The target was a protein of the Rrf2 family from Bacillota, a family of bacterial transcriptional regulators. Its binding site was a largely helical surface with adjoining loops, where hydrophobic side chains lay among charged and polar ones.

Target sequence: MKLSTKGRYGLRALIDLAQNSTEEPVSITSIAERQEISERYLEQLMSKLKKSGIVKSIRGAAGGYILARPMEEISVGDILRALEGSLDPVDCPGLLEEGCKSADSCVTKYVWKRINDSINRTVDEIRLDQLVKGGLEDGKIDIS

The starting design was a 64-residue minibinder: SKSIDETLEALFARLMKAFVREVYQVVRDEIRKAKKSDESDDDLIRMLQDIIDRIFDFMRRFSG

Predicted complex (target, then binder):
Amino acid sequence: MKLSTKGRYGLRALIDLAQNSTEEPVSITSIAERQEISERYLEQLMSKLKKSGIVKSIRGAAGGYILARPMEEISVGDILRALEGSLDPVDCPGLLEEGCKSADSCVTKYVWKRINDSINRTVDEIRLDQLVKGGLEDGKIDIS
Amino acid sequence: SKSIDETLEALFARLMKAFVREVYQVVRDEIRKAKKSDESDDDLIRMLQDIIDRIFDFMRRFSG
């Protein structure tokens, strides 16, 4: 898995949204100012998150964004996949395909698939509420 | 406040620990399985070691 600038800024934006979300939508302008992200770039990120059902937009002068689901139901994996598509850990395109017939290549593909599956499981066990509540100390994520 | 930066650092440290543990466990399992098989030899273990090295390189780019 490769965490891009897009993944980092998307996580910052969502944590900010969740921290500042009460009963009112959170404006793009306020998130952009607090997180020092350009509004244009932030709109691109929010558009992807909206497409994936992670946030909703609210129209109007008092509009903005809200979470589309409770933050304990949104995983880091959901966020990163919404922003990046797949969570491939290496530069081996097509490694997870079913095209390789060499014995050595098949074993390598199998091991990569196991590693990729484990990485996806790991990011799917970390929820947005854990990021917002500051419970990412050693061992705390593993308990919840 | 700056709590989000601290949260992201904790998240990335956590993800790095989890990735190292998962890679280690997967490769250990495959090495143990290979040692129980007659066709398990140094070539397979070298391939698995190379995979580990590449994964660790990838993960180092995201450690603080």

No binder was ever made or tested, so all structures and binding effects here are computed predictions. Swaps always refer to the binder, and the residues they touch belong to the target.

## Round 1: L11M and F58L

L11M in the binder's first helix was paired with F58L in its second. The starting design had no reliable placement on the target, so neither old residue had known contacts. Predicted binding was unchanged. The placement remained uncertain, and the starting design was kept.

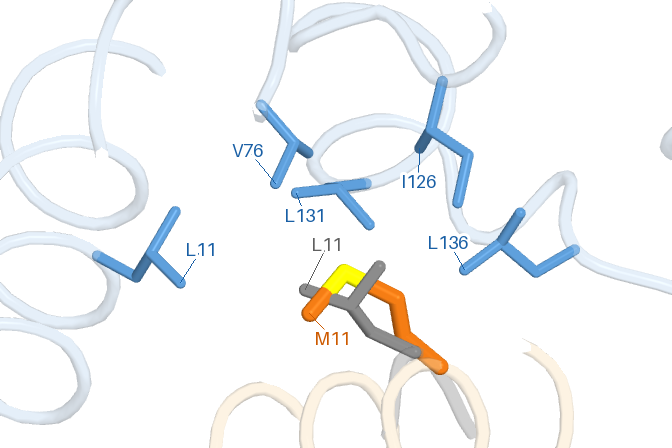
L11M is shown near target L11, V76 and I126, with the old side chain gray, the new one orange and target residues blue. Only one of the repeated predictions is pictured each time, with dashes for its possible hydrogen bonds; the discussion ignores those that don't recur across predictions.

## Round 2: D29L and I55L

D29L removed a charge from the first helix, and I55L reshaped a side chain in the second; neither old residue could be placed reliably. The pair made no appreciable difference to predicted binding and was dropped. L29 only grazed target R114, and L55 found no lasting partner.

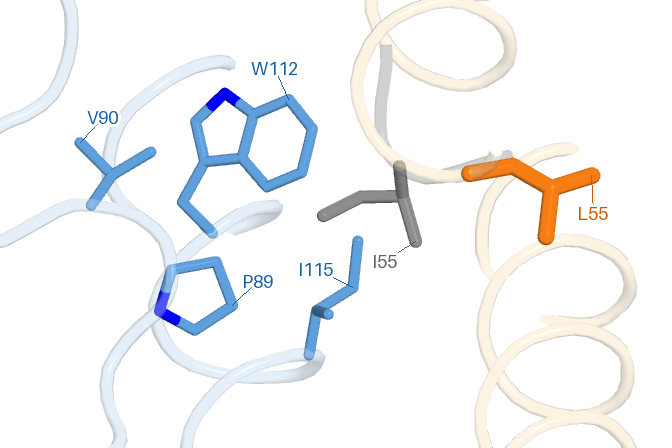
I55L is shown with target P89, V90, W112 and I115.

## Round 3: L8V and E9S

L8V and E9S shortened neighboring side chains early in the first helix, whose contacts were still undefined. The result was a better predicted binder and became the best design so far. V8 nestled against target R8, L11 and R12, while S9 brushed R8. Smaller side chains may have let the helix settle closer, though the swaps' contributions could not be separated.

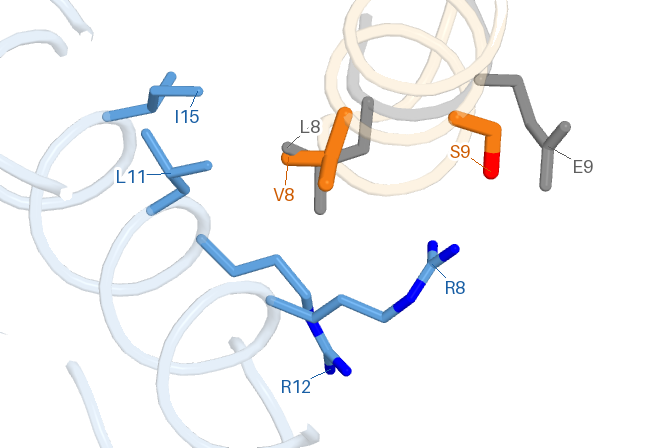
L8V and E9S are shown with target R8, L11, R12 and I15.

## Round 4: K33G

K33G removed a first-helix lysine that had lightly touched target Y110. Predicted binding stayed level, and the swap was not kept. G33 made no persistent contact, while binder R61 gained a hydrogen bond to the backbone of target S86. The lysine had probably contributed little.

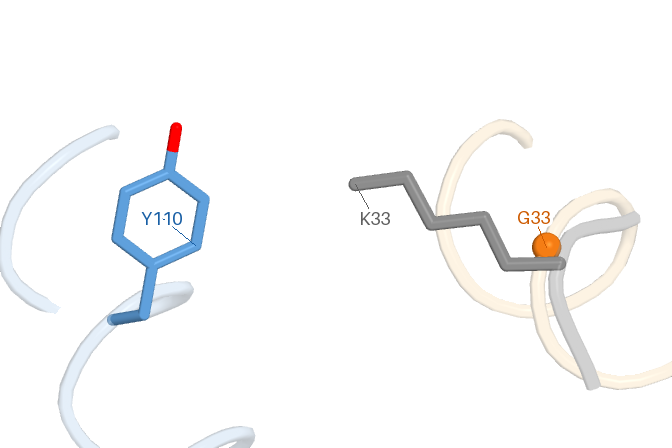
K33G is shown beside target Y110.

## Round 5: D43E

D43E lengthened an acidic side chain in the second helix that lay near the similarly charged target D104. The swap was computed to be neutral and was set aside. E43 no longer stayed near D104, but binder D29 lost its salt bridge to target R114, possibly offsetting any relief from repulsion.

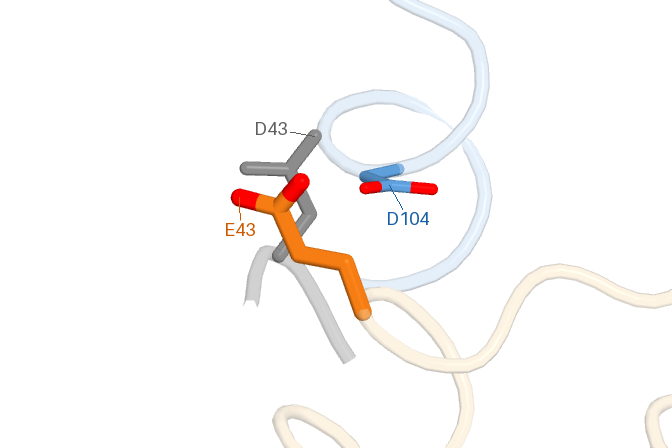
D43E is shown beside target D104.

## Round 6: T7I and E22R

T7I and E22R both altered the first helix, where T7 had rested on target L131 and E22 on S118. Predicted binding improved, and both were carried forward.

I7 kept the L131 contact with a more hydrophobic side chain. R22 formed a salt bridge with target E125 and hydrogen bonds to T122 and the S144 backbone, despite lying near the positive R121. Binder L15 also reached target T122, and I55 reached P89. Arginine's reach and hydrogen-bond donors plausibly suited this polar patch, but I7 may have helped too.

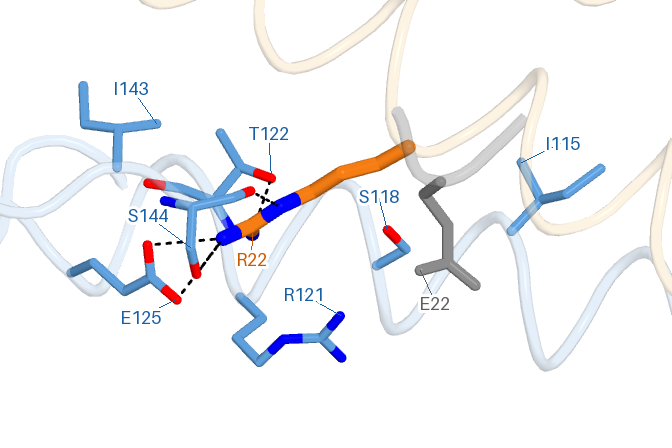
E22R is shown among target S118, R121, T122, E125 and S144.

## Round 7: R22K and I51L

R22K replaced the arginine that linked target T122, E125 and S144, and I51L changed a second-helix residue lying against W112. Predicted binding held steady, so neither was adopted.

K22 kept the S144 backbone bond but lost the salt bridge and the T122 hydrogen bond, while escaping the repulsion from R121. L51 spread onto target V90 and I115. Either these changes balanced, or the salt bridge was not essential.

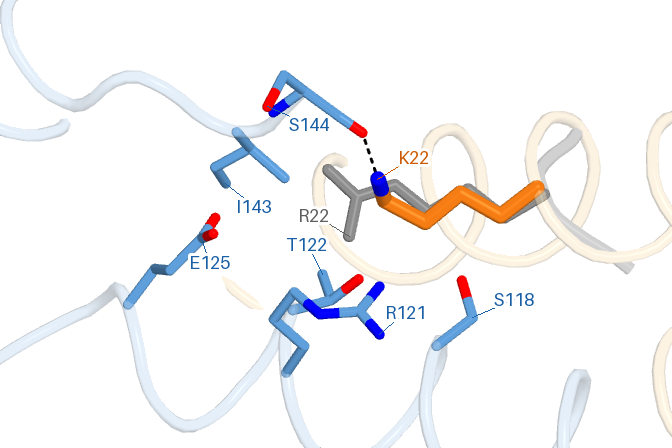
R22K is shown with target S118, T122, E125 and S144.

## Round 8: F12R and L15F

F12R and L15F changed the middle of the first helix. F12 had lain against target L3, L11 and L80, and L15 against T122, V123 and I126. This was a far poorer predicted binder, and it was discarded.

The binder could no longer be placed reliably. Arginine may have brought an uncompensated charge among leucines, or phenylalanine may have crowded the space that held L15. Either swap, or both, could have been responsible.

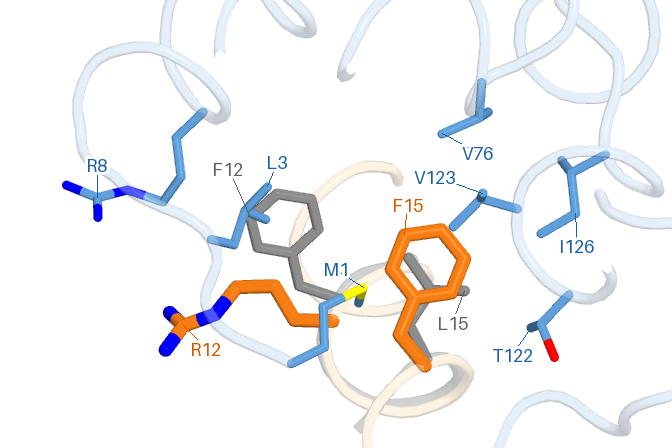
L15F and F12R are shown with target L3, R8, T122, V123 and I126.

## Round 9: F58W

F58W enlarged a second-helix aromatic residue that touched target L87, D88, P89 and I119. The swap was predicted to strengthen binding and joined the best design so far.

W58 stayed against L87, P89 and I119 and added a hydrogen bond to the L87 backbone. Tryptophan offers a broad nonpolar face and a ring NH that phenylalanine lacks, which probably suited a hydrophobic spot edged by exposed backbone. The gain came even though binder F12 lost contact with target L3, and R54 with V90.

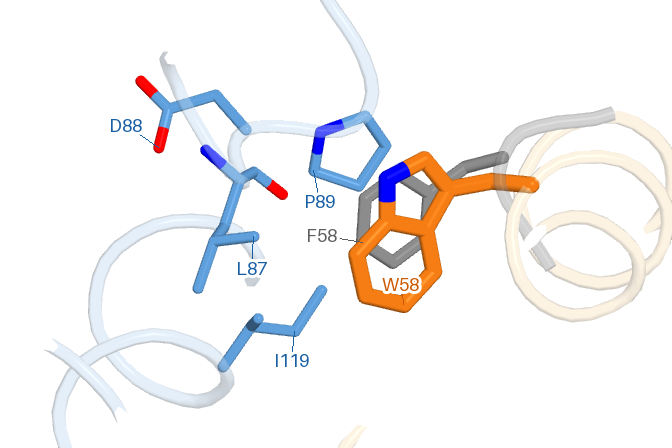
F58W is shown with target L87, D88, P89 and I119.

## Round 10: V26I and M47K

V26I changed a first-helix residue resting on target R114 and I115, and M47K a second-helix residue that skimmed D104 and T108. Together they were computed to be favorable, and both were kept.

I26 held the same partners, perhaps filling the space better, and K47 settled against T108. Binder R14 gained a hydrogen bond to the target L136 backbone, and L44 met D104. Against that, binder D41 approached the negative D104, and D29 lost its salt bridge to R114. Neither swap could be credited alone.

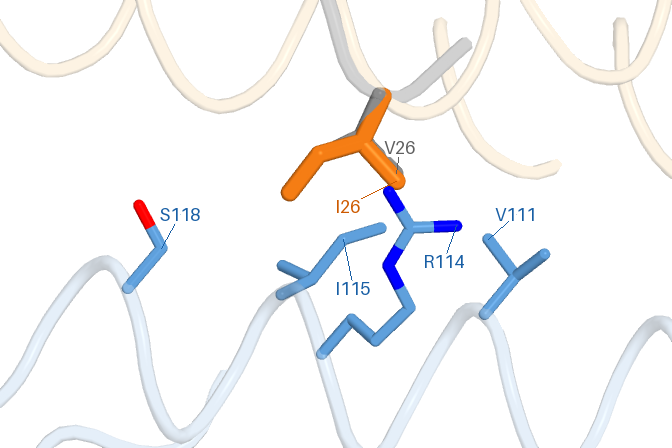
V26I is shown with target V111, R114, I115 and S118.

## Round 11: L15M and S63A

L15M replaced a leucine now touching target V123, and S63A a tail serine that grazed R8. Predicted binding was essentially the same, and neither was retained. M15 extended to target L80 and I126, and the A63 backbone hydrogen-bonded to R8. The site apparently accommodated a flexible hydrophobic chain at binder position 15 without rewarding the extra reach.

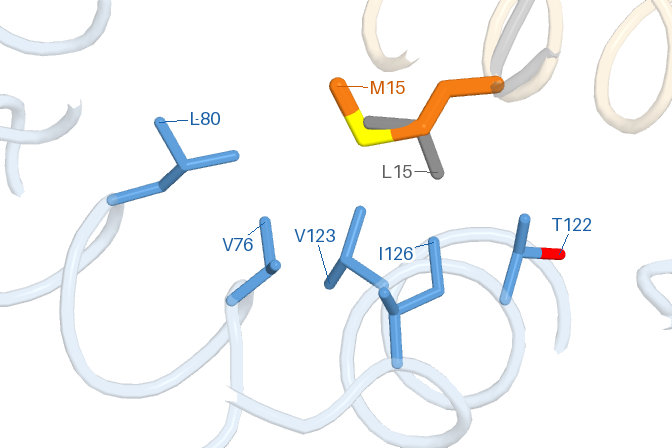
L15M is shown with target L80, V123 and I126.

## Round 12: I4D

I4D put a charge near the start of the first helix, where isoleucine had touched target R12, I15, D16, Q19 and Q35. The effect on predicted binding was negligible, and I4 stayed.

D4 hydrogen-bonded to Q19 and Q35 but sat near the negative D16. Binder D5 gained a salt bridge to target R12, while R14 lost its bond to the L136 backbone. Polar gains may have offset these costs and the reduced packing.

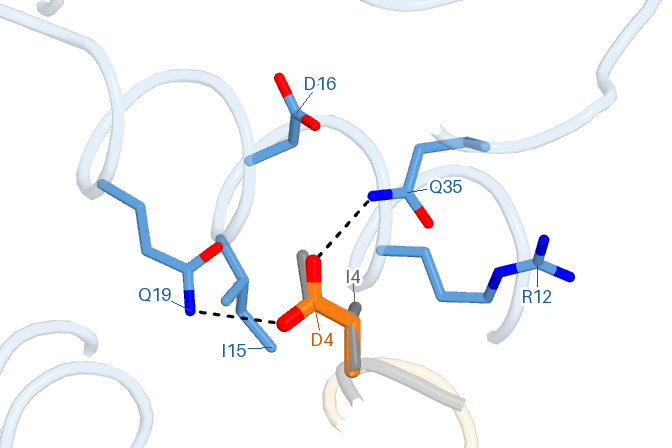
I4D is shown among target R12, I15, D16, Q19 and Q35.

## Round 13: I4V and S63P

I4V trimmed the same isoleucine, and S63P replaced the serine at the fringe of target R8. The design was neither a better nor a poorer predicted binder and was not pursued. V4 kept target R12, I15 and Q35 but lost D16 and Q19, suggesting those contacts were dispensable. P63 leaned on R8.

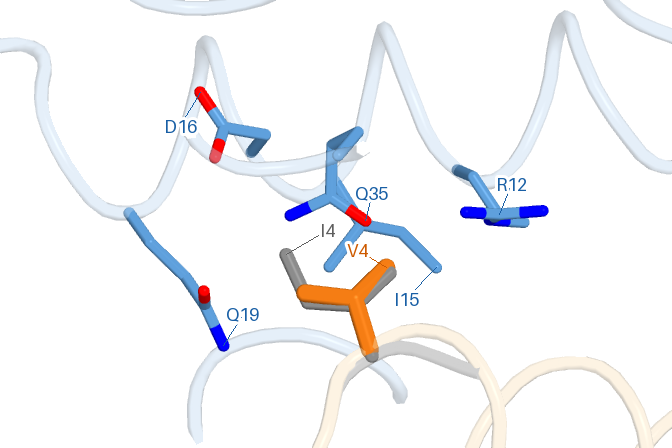
I4V is shown with target R12, I15, D16, Q19 and Q35.

## Round 14: K2M and I4V

K2M changed a loop lysine with no regular partner, while I4V again shortened the residue spanning target R12, I15, D16, Q19 and Q35. Predicted binding did not shift, and both were dropped. M2 lay against target E137 and hydrogen-bonded to it through its own backbone, while V4 behaved as before. A contact at a flexible chain end may be worth little.

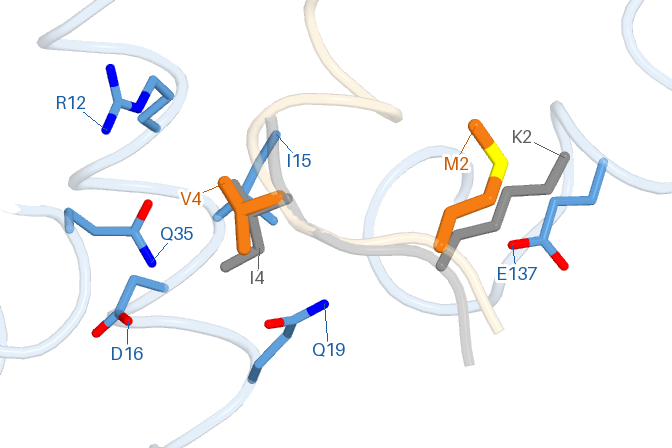
I4V and K2M are shown with target R12, I15, Q35 and E137.

## Round 15: E39K and S63P

E39K reversed the charge of a loop residue with no stable target contact, and S63P again replaced the serine near target R8. The pair was computed to be neutral and was left behind. K39 also found no partner, and P63 now touched target L3, hinting at a mobile tail.

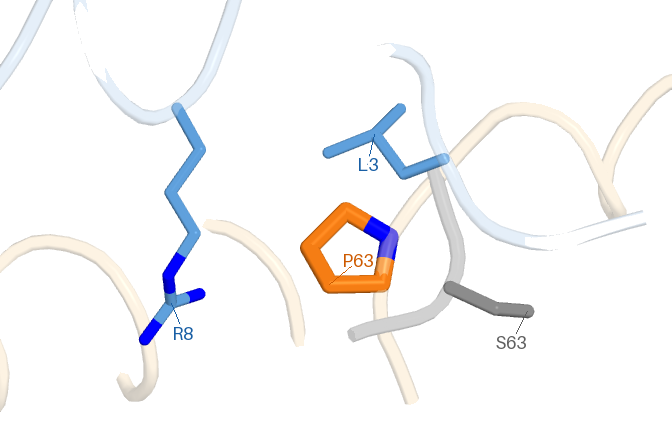
S63P is shown with target L3 and R8.

## Round 16: S63P

S63P was tried alone, replacing the serine that brushed target R8. Predicted binding was unchanged, so S63 remained. This time proline rested on target S4. Its shifting partners suggested that this position had no fixed place at the interface.

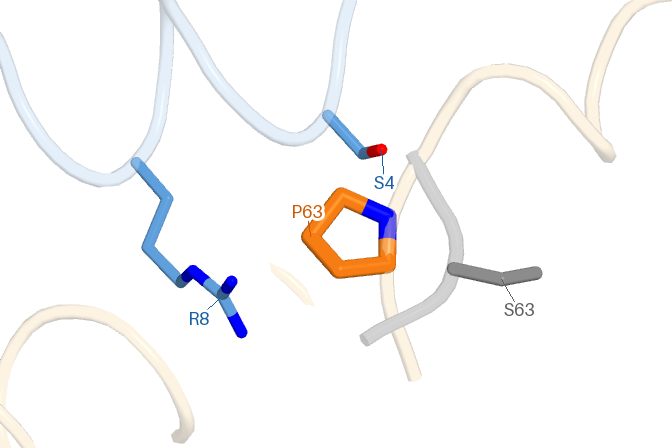
S63P is shown with target S4 and R8.

## Round 17: I7M and S63R

I7M altered the residue lying against target L131, and S63R the serine beside R8. Predicted binding remained comparable, and neither was carried forward. M7 kept L131 and reached G135, while R63 had no consistent contact. Methionine seemed an adequate hydrophobic substitute at position 7.

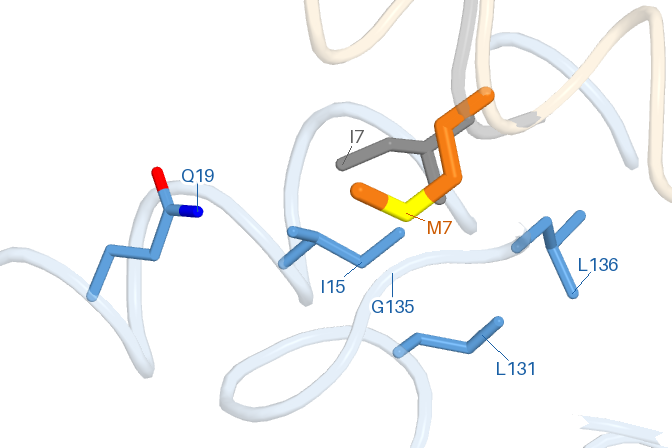
I7M is shown with target L131, G135 and L136.

## Round 18: R61Q

R61Q removed the charge from a residue late in the second helix that formed a salt bridge with target E84. The swap left predicted binding about where it was and was not kept. Q61 had no lasting partner. The bridge had probably added little, as is common where water competes for the charges.

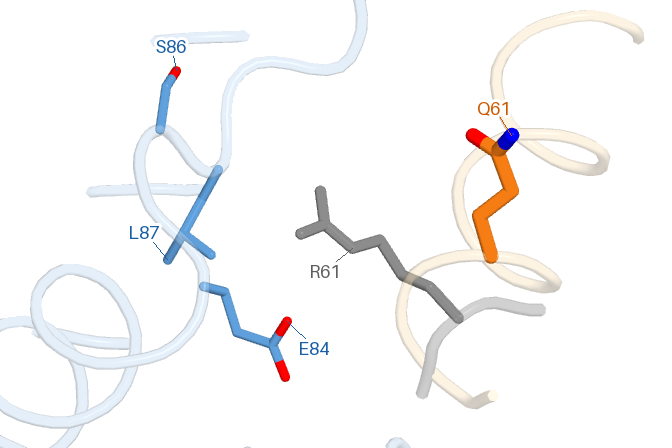
R61Q is shown with target E84, S86 and L87.

## Round 19: I4K and L44M

I4K replaced the isoleucine beside target R12, I15, D16, Q19 and Q35, and L44M changed a second-helix leucine touching D104 and V107. Predicted binding was reduced, and the pair was rejected.

K4 stayed on the same patch and hydrogen-bonded to Q19, while M44 kept the leucine's partners. Farther away, binder A18 lost target I143, R22 lost S144, and K33 approached the positive R114. The binder may have shifted slightly, but the local contacts did not reveal which swap was responsible.

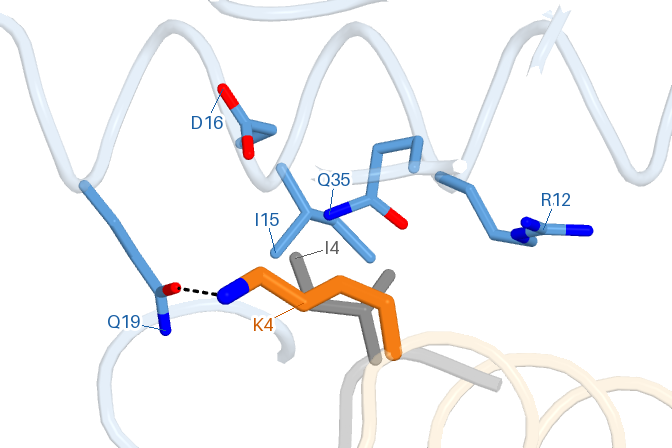
I4K is shown among target R12, I15, D16, Q19 and Q35.

## The final design

The overall best came from round 10 and carried T7I, L8V, E9S, E22R, V26I, M47K and F58W. It was a far better predicted binder than the start, with a confidently modelled interface.

Final sequence: SKSIDEIVSALFARLMKAFVRRVYQIVRDEIRKAKKSDESDDDLIRKLQDIIDRIFDWMRRFSG

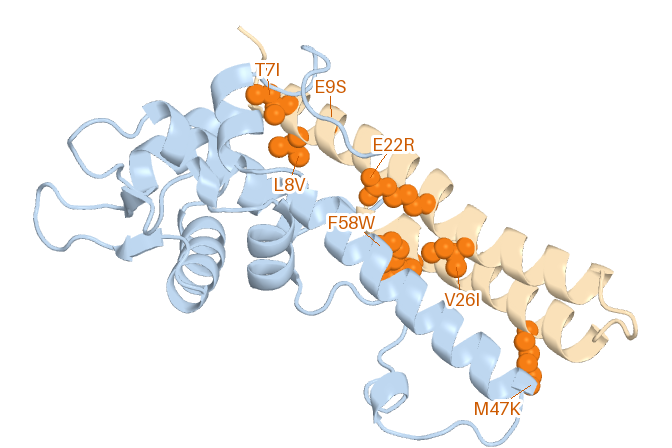
The final complex is shown with the target pale blue, the binder pale orange and the side chains that differ from the start as orange spheres.

## What this target wants

The predictions favored a hydrophobic face along the binder's first helix. I7 met target L131, compact V8 and aromatic F12 lay against target R8 and L11, and binder L11 and L15 covered the region around target V76, V123 and I126. F19, V23 and I26 continued this face over target I115 and I119. On the second helix, I51 and I55 met target W112. The clearest single preference was tryptophan at position 58, combining packing with a hydrogen bond to the target L87 backbone.

Long basic side chains suited the polar border in the models. Binder R14, R21 and R22 hydrogen-bonded to the backbone of the target's C-terminal stretch, and R22 also paired with E125, although lysine was tolerated there alongside I51L.

The predictions argued most strongly against combining a charge at position 12 with a bulky ring at 15, and also against I4K with L44M. Position 4 otherwise accepted valine or aspartate. The swaps tried at positions 2, 33, 39, 43, 61 and 63 brought no predicted gain, even when they added contacts.